The starting design is a 63-residue minibinder that lays its first helix and the edge of its sheet against the target, a putative structural protein. Every structure and outcome described here is a prediction, and none rests on a binding measurement.

Target sequence: MAVIRLDKIAGVHLESVVHTAEMKNGYFVQLGALVAGETELYEVKVPAVDADLKKEFVLVSAPEVMVDPRKAGLKHFVIEAGTTARAYHLVKGDVITLTEDLIDGTPVKNQFVVPQAGSMKLEASADGGSVEVSLVLEVVRETTLGYDNTKAFQLRVIKA

Starting binder: GEFYYEDYTIREMNRAFREAKEEYPNAEYYINEYYEGDYEVLVATVEREGEPPATLHFRRRRR

Predicted structure:
Amino acid sequence: MAVIRLDKIAGVHLESVVHTAEMKNGYFVQLGALVAGETELYEVKVPAVDADLKKEFVLVSAPEVMVDPRKAGLKHFVIEAGTTARAYHLVKGDVITLTEDLIDGTPVKNQFVVPQAGSMKLEASADGGSVEVSLVLEVVRETTLGYDNTKAFQLRVIKA
Amino acid sequence: GEFYYEDYTIREMNRAFREAKEEYPNAEYYINEYYEGDYEVLVATVEREGEPPATLHFRRRRR
Repeated sequence: MAVIRLDKIAGVHLESVVHTAEMKNGYFVQLGALVAGETELYEVKVPAVDADLKKEFVLVSAPEVMVDPRKAGLKHFVIEAGTTARAYHLVKGDVITLTEDLIDGTPVKNQFVVPQAGSMKLEASADGGSVEVSLVLEVVRETTLGYDNTKAFQLRVIKA
Repeated sequence: GEFYYEDYTIREMNRAFREAKEEYPNAEYYINEYYEGDYEVLVATVEREGEPPATLHFRRRRR
């Protein structure tokens, strides 16, 4: 189950996004084209190759509490394909917490987490990335989120 | 204080946050998002050293 927390945000700068596939809160994506007929809604772009990682990322977030009990079943919240979500631009110094399932690999305190090609999930990186990327977060500490104490990592943006 | 924004656009929301940043450049923001019936809600608590927090409430109908 994916859970995020915006621990410290130095400012708030938002976008509205939509994707043709399912998303989760805590995914990082890029902005694609403005949706036809819209003034503020962008299609999501998932980086395909390492060269795409130089473009800016935004953090996907939508409210997790659903009013419709049929959607709340036994599974965690997801953002269904074709539905809109908010997305945040992050800046250096911002602090967020992500549950472990939002990060590939094993984050290590004082090491890094970076975007990766072919995925909307961040990945653990000992040296901050083997290729040039536009977004780097430092692992501050291990913690927990939610009432079930799901393992999570507090991250500070050091490059954005 | 408490500030309320209904039926906002993303551009209007970003303007409100930009103005808050200009007025309080060292403030910290705490974001809470939830649904309330047919409305999506975002509440930002703006914490300022030595002052009571300010709260910005953004509310609009879900798409």

Along the binder's helix, I10, M13, N14 and F17 cover the target's V12, H13, L14 and S16, while K21 reaches the backbone of target A10. On the second strand, binder Y29 pairs backbone to backbone with target I9, flanked by E28 against target K8 and I31 against target L6. Farther along, binder E33 and Y35 meet the target's P63. The target's R86 is surrounded by the binder's Y8, E33, E40 and L42. Both chains have an E40, and the target's lies at the start of the binder's helix.

The first mutant is N14T, at a helix asparagine that rests on target H13 and L14 and hydrogen-bonds to the L14 backbone. It scores below the starting design, which remains the baseline. No reliable pose emerges, but threonine is shorter and branches close to the main chain, so it may be unable to reach the same backbone partner.

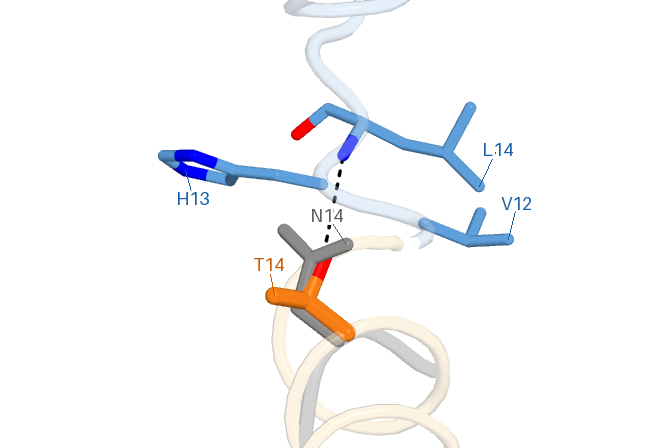
N14T beside target V12, H13 and L14, with the old side chain in gray, the new one in orange and target residues in blue. Dashes in these pictures mark polar contacts in a single prediction; only those that persist from model to model count as bonds in the text.

F17V, E40Q and V41W come together. Binder F17 sits on target V12; on the third strand, binder E40 forms a salt bridge with target R86, which V41 only grazes. Predicted binding is far weaker, and the mutant cannot be placed with confidence. A smaller hydrophobic contact, a lost charge and added bulk could each contribute.

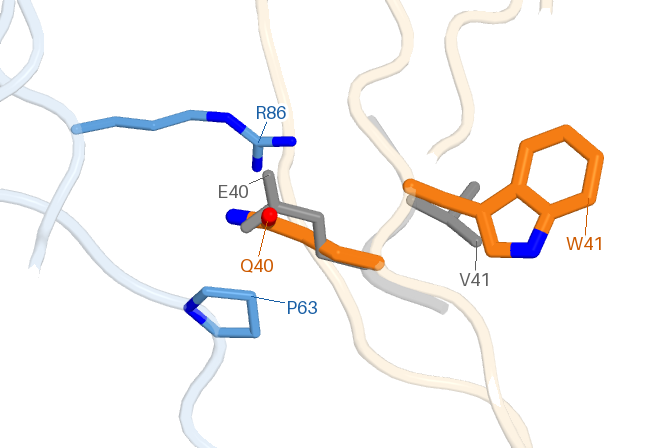
E40Q and V41W near target P63 and R86, with the mutant laid onto the baseline's pose.

F17I changes only the helix phenylalanine that covers target V12. This mutant scores below the baseline and has no dependable pose. Isoleucine is still hydrophobic, which suggests that the particular shape of the phenyl ring matters here.

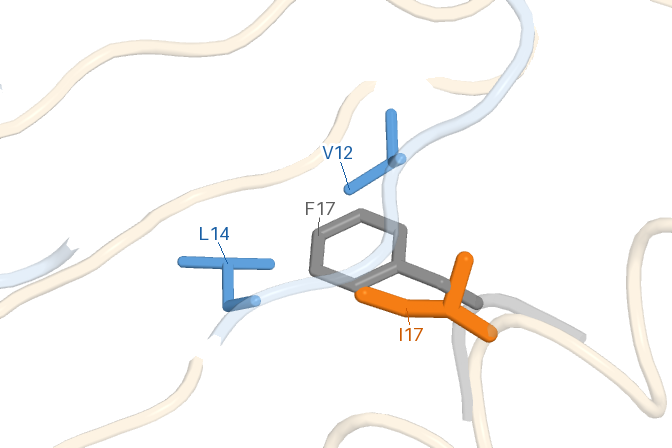
F17I with target V12 and L14.

At the start of the helix, I10N replaces an isoleucine that lies against target L14, S16 and E40 and makes a backbone hydrogen bond with that glutamate. The mutant scores above the baseline and takes its place. N10 keeps both interactions with target E40 and adds a hydrogen bond to S16, although binder N14 loses its packing on target L14, and Y29 on target G11. A small amide probably suits this partly polar spot better than a hydrocarbon does.

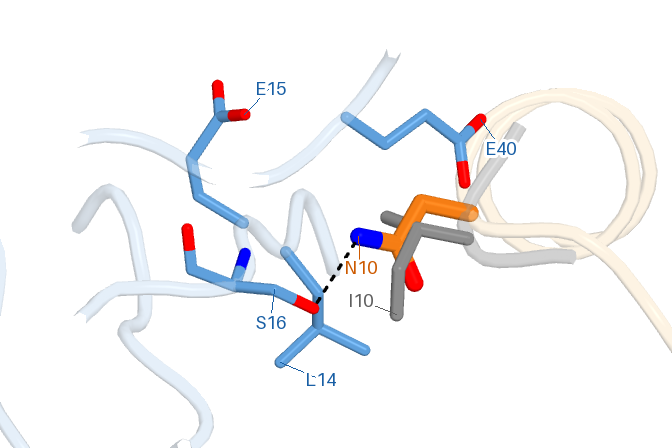
I10N among target L14, E15, S16 and E40.

With N10 carried forward, T9Y puts an aromatic ring in the loop before the helix, where threonine only brushes target E40. Predicted binding is weaker. Y9 does lie against that glutamate, and binder R11 gains a salt bridge to it, so the contacts do not explain the decline.

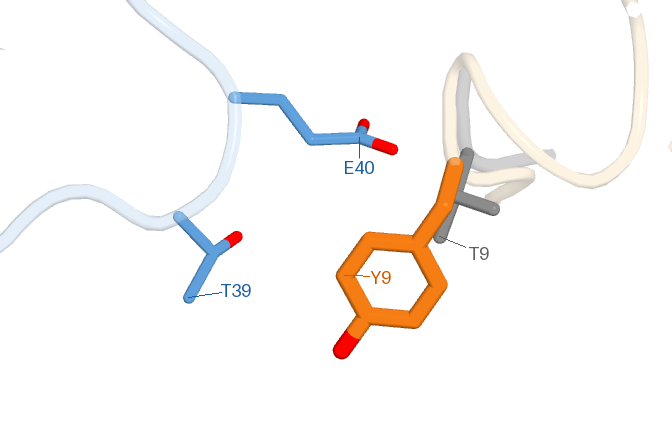
T9Y next to target T39 and E40.

M13N exchanges the helix methionine that leans on target L14 for a shorter, polar residue. It scores far below the baseline. N13 hardly reaches target V12 and L14; binder K21 also loses its hydrogen bond to target A10, and Y29 its contact with target V12. Despite new packing by binder N10 and L42, the helix seems to need methionine's nonpolar reach to sit well.

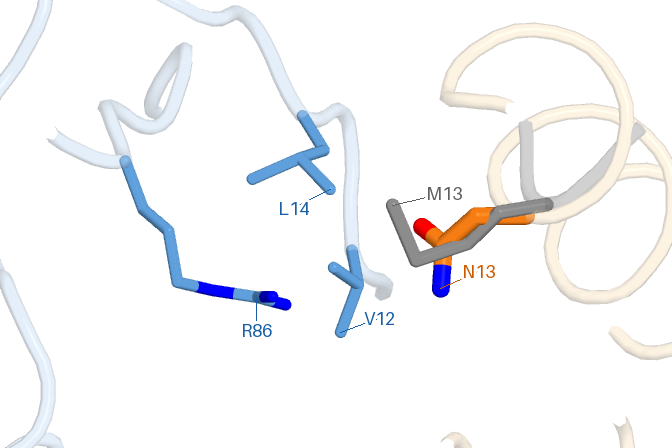
M13N with target V12, L14 and R86.

Another mutant combines T9N, N10R and E33Y. Binder T9 skims target E40, and N10 bonds to target S16 and E40. Binder E33 hydrogen-bonds to target S61 and Y88, rests on P63 and Y88, and pairs with the charge of R86. Predicted binding is much weaker, with no trustworthy pose. Arginine may be too long for the site that N10 fills, but the three effects cannot be separated.

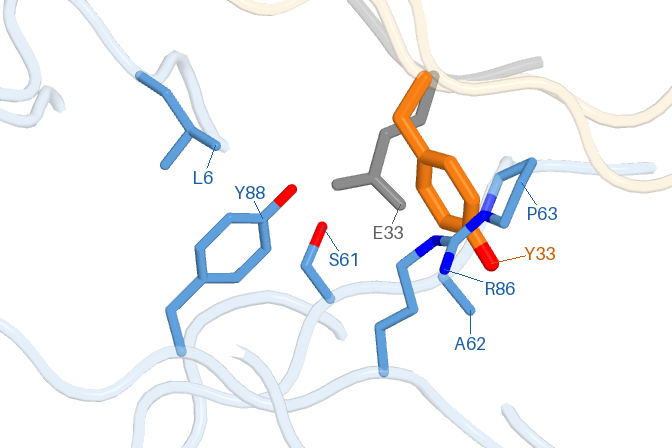
E33Y, with the mutant overlaid on the baseline's pose, among target L6, S61, A62, P63, R86 and Y88.

N14L puts a nonpolar side chain of similar size in place of the asparagine that touches target H13 and bonds to the backbone of target L14. The result scores below the baseline. Leucine keeps the H13 contact, but its side chain cannot hydrogen-bond, which is a likely cause. Binder Y8 also loses its bond to target R86.

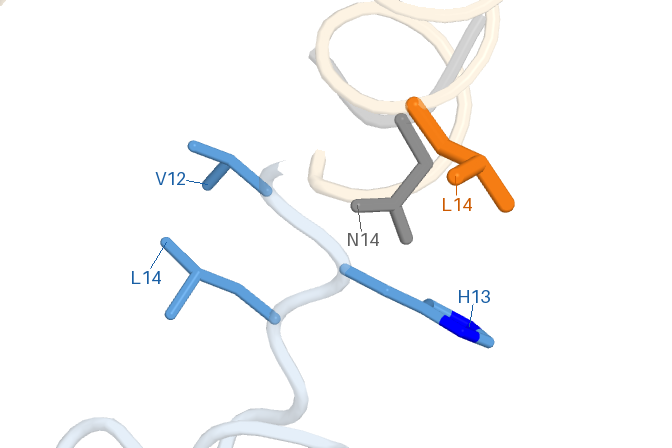
N14L facing target V12, H13 and L14.

R11Q, F17W and Y35A span the helix and second strand. Binder R11 makes a backbone hydrogen bond with target E40, F17 covers target V12, and Y35 lies over target P63 and V65. Together they weaken predicted binding. Q11 keeps the backbone bond and W17 spreads over target G11 and V12, but A35 scarcely reaches the target, and binder K21 and Y29 lose their respective contacts with target A10 and V12. Either the missing tyrosine ring or crowding by tryptophan could be responsible.

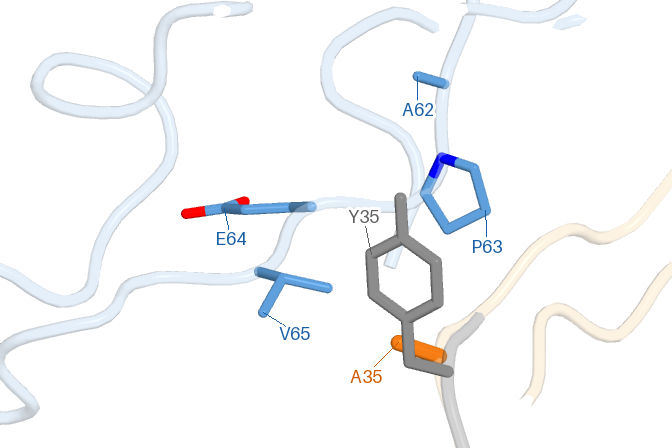
Y35A opposite target A62, P63, E64 and V65.

E33F removes the second-strand glutamate that bonds to target S61, Y88 and R86 and sits against P63. The mutant scores about level with the baseline, so E33 stays. F33 lies against target A62, P63 and R86, and binder N10 and M13 pick up contacts with R86, while the salt bridge from binder E28 to target K8 disappears. The new contacts apparently make up for the lost polar network.

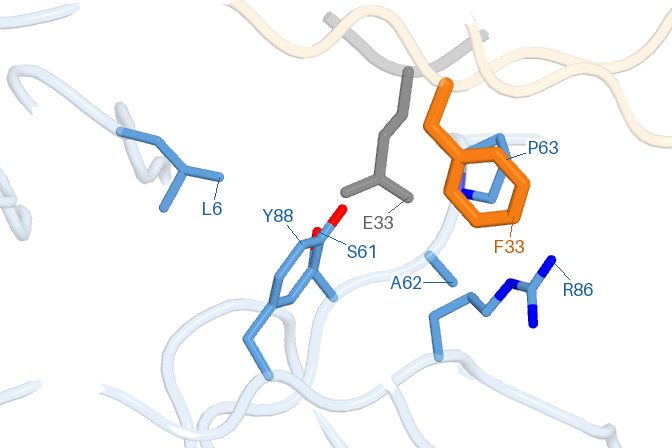
E33F surrounded by target L6, S61, A62, P63, R86 and Y88.

Farther down the helix, K21F replaces the lysine that hydrogen-bonds to the backbone of target A10. Predicted binding weakens. The phenylalanine finds no lasting contact with the target, so the replacement appears to give up a bond for nothing in return.

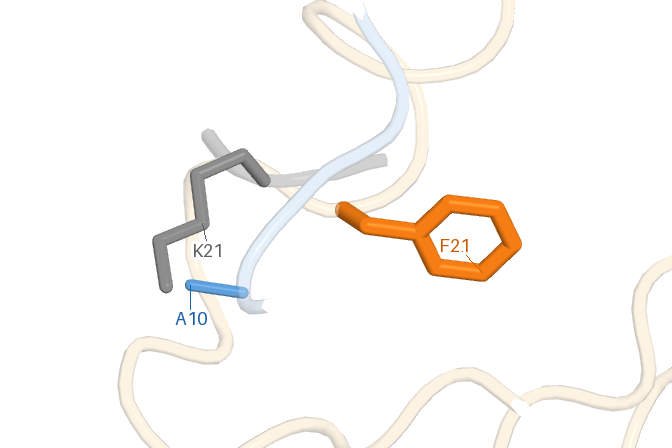
K21F near target A10.

I31A trims a second-strand isoleucine that nestles against target L6 and I9. This mutant falls far below the baseline, and its placement is uncertain. Alanine probably leaves a hydrophobic gap beside the backbone pairing made by binder Y29.

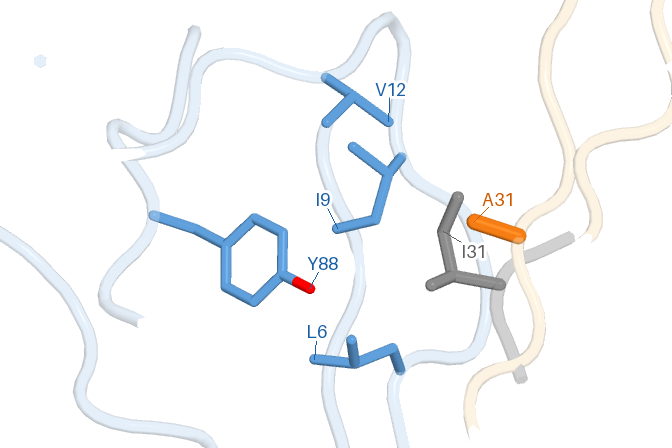
I31A with target L6, I9, V12 and Y88.

I31Y, E33D and R63Q alter that same contact with target L6 and I9, the glutamate's network with target S61, P63, R86 and Y88, and the terminal arginine that pairs with target E38 and rests on T84. Predicted binding is far weaker, and no convincing pose results. Tyrosine may crowd its site, aspartate may fall short of its partners, and glutamine lacks the charge for a salt bridge, but none can be singled out.

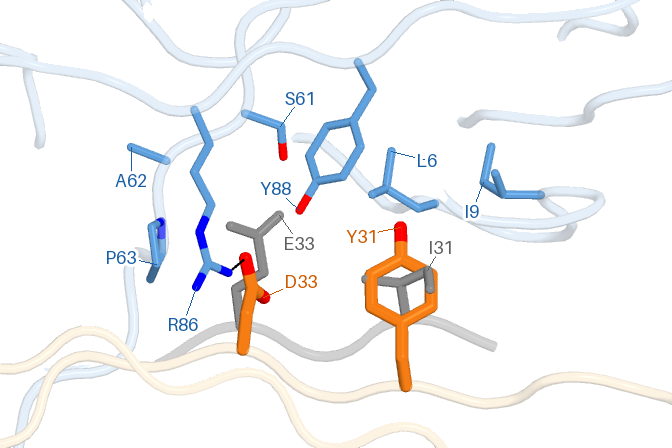
E33D and I31Y with target L6, I9, S61, A62, P63, R86 and Y88.

E28D shortens by one carbon the second-strand glutamate that lies against target K8 and forms a salt bridge with it. Predicted binding is stronger, and D28 joins N10 in the baseline. The aspartate still touches K8, though without the salt bridge, and neighbouring Y29 regains its contact with target G11. The shorter side chain may let the strand settle against the target's loop, although the contacts offer only thin evidence.

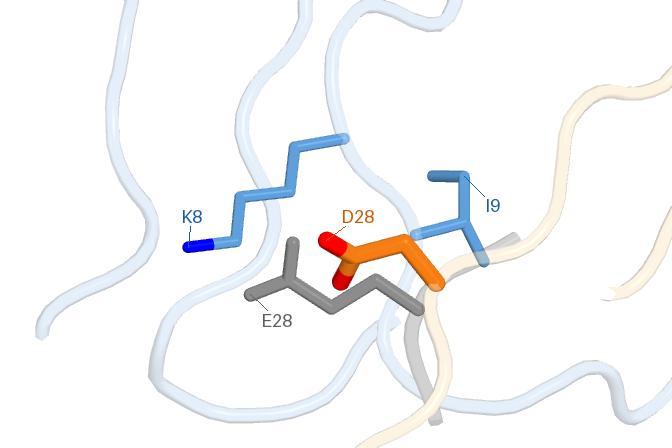
E28D beside target K8 and I9.

E33I, R48E and A54L are then made together. Binder E33 engages target S61, P63, R86 and Y88, whereas R48, in a loop, and A54, on the fourth strand, have no consistent target contact. The mutant scores above the baseline, and all three replacements are carried forward. I33 rests on target P63 and R86, while E48 and L54 stay off the interface. Binder N10 gains a hydrogen bond to target R86, D28 forms a salt bridge with target K8, and I31 trades target L6 for V12. The contacts suggest a useful nonpolar fit at position 33, but the other two replacements could help through the binder's fold, so the gain belongs to the set.

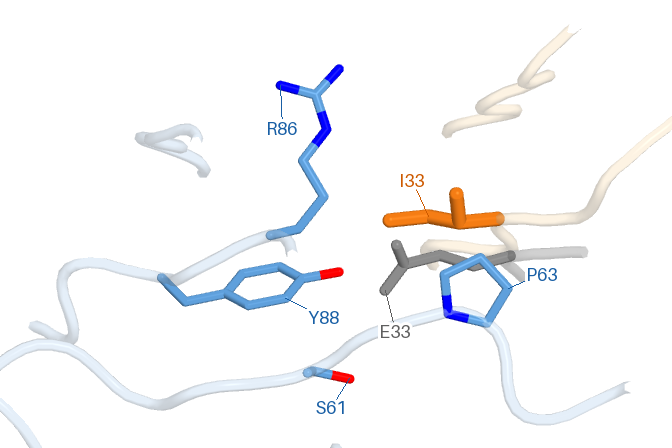
E33I among target S61, P63, R86 and Y88.

A27T enlarges a loop alanine just before the second strand, where it lightly touches target I9 and A10. It scores far below the new baseline. T27 only skims A10, and binder Y29 loses its packing against target I9. The branched side chain may disturb the entry into the strand, though the contact changes are modest for so large a drop.

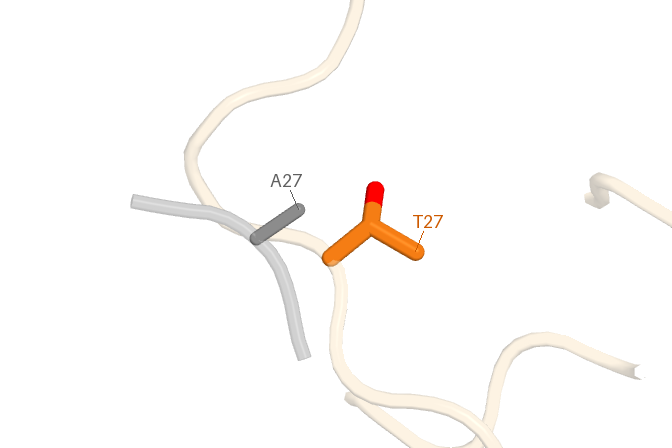
A27T in the binder's loop, with no target residue close enough to be drawn.

T9M puts a long, flexible side chain at the loop position that makes only glancing contact with target E40. Predicted binding is much weaker, and the pose is unresolved. Since tyrosine also scores below threonine here, the threonine may serve the binder's own structure, perhaps by capping the start of the helix.

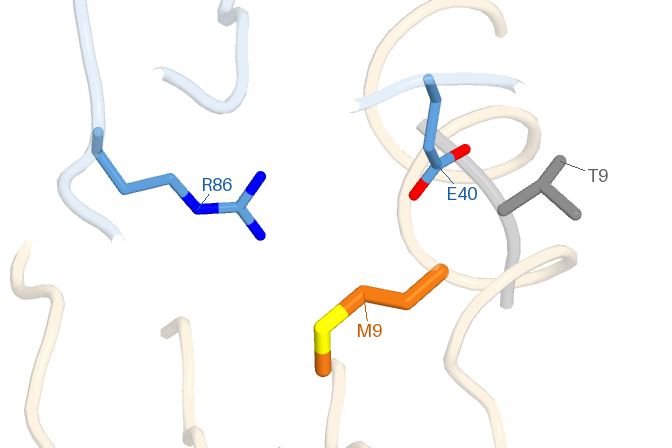
T9M near target E40 and R86, with the mutant superimposed on the baseline's pose.

N14Y brings a large ring to the helix position that touches target H13 and bonds to the backbone of target L14. The mutant scores far below the baseline. Y14 retains the H13 contact without the hydrogen bond, while binder I31 and I33 lose contact with target Y88 and R86, respectively. Taken with threonine and leucine, this suggests that the site needs both the size and the amide of asparagine.

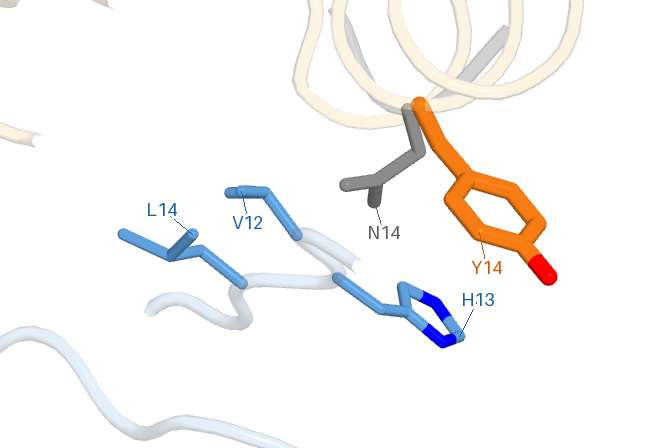
N14Y alongside target V12, H13 and L14.

F17W, this time alone, enlarges the ring that covers target V12. Predicted binding is far weaker, with no reliable placement. Tryptophan does find a pose in the earlier triple mutant, so its effect may depend on the surrounding sequence. Still, every mutant that changes F17 scores below its baseline, consistent with a close fit for phenylalanine.

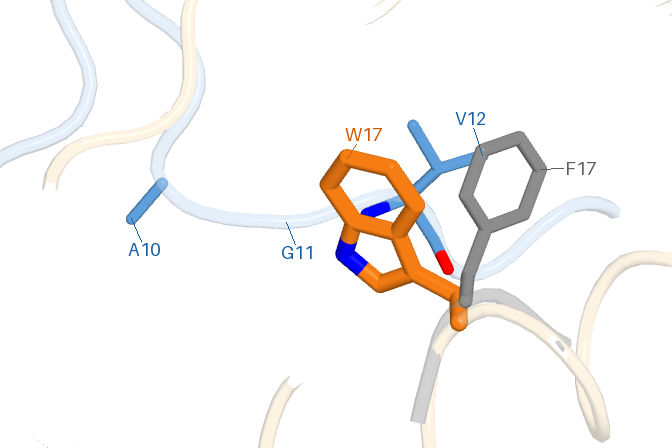
F17W by target A10, G11 and V12.

The best design overall carries I10N, E28D, E33I, R48E and A54L. It scores far above the starting design, and its interface is predicted with confidence.

Final binder: GEFYYEDYTNREMNRAFREAKEEYPNADYYINIYYEGDYEVLVATVEEEGEPPLTLHFRRRRR

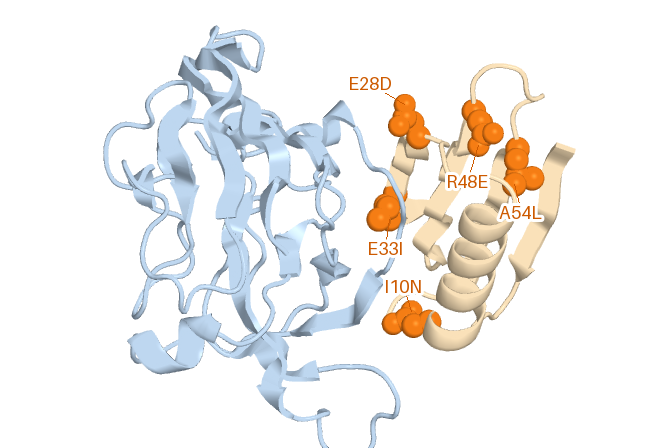
The whole final complex, with the target in pale blue, the binder in pale orange and the side chains that differ from the start as orange spheres.

The predictions favor a binder that holds the target's stretch from K8 to S16 with a helix and a strand edge. On the helix, that means asparagine at 10 to bond with target S16 and R86, asparagine at 14 and lysine at 21 to reach the target's backbone, and methionine at 13 and phenylalanine at 17 to cover target L14 and V12. On the strand, it means a short acid at 28 facing target K8, Y29 paired with target I9, and a hydrophobic residue of isoleucine's size at 31. Position 33 needs no charge: phenylalanine scores about as well as glutamate, and the best design has isoleucine against target P63 and R86. That design also keeps binder Y8 and E40 on target R86, Y35 on target P63 and R63 on target E38, though none of these is tested alone.

The predictions disfavor trading the backbone-binding side chains at binder positions 14 and 21 for hydrophobic ones, shortening the nonpolar residues at 13 and 31, and reshaping F17. They also favor leaving the binder's small loop residues T9 and A27 as they are, since larger replacements weaken predicted binding even though the originals hardly touch the target.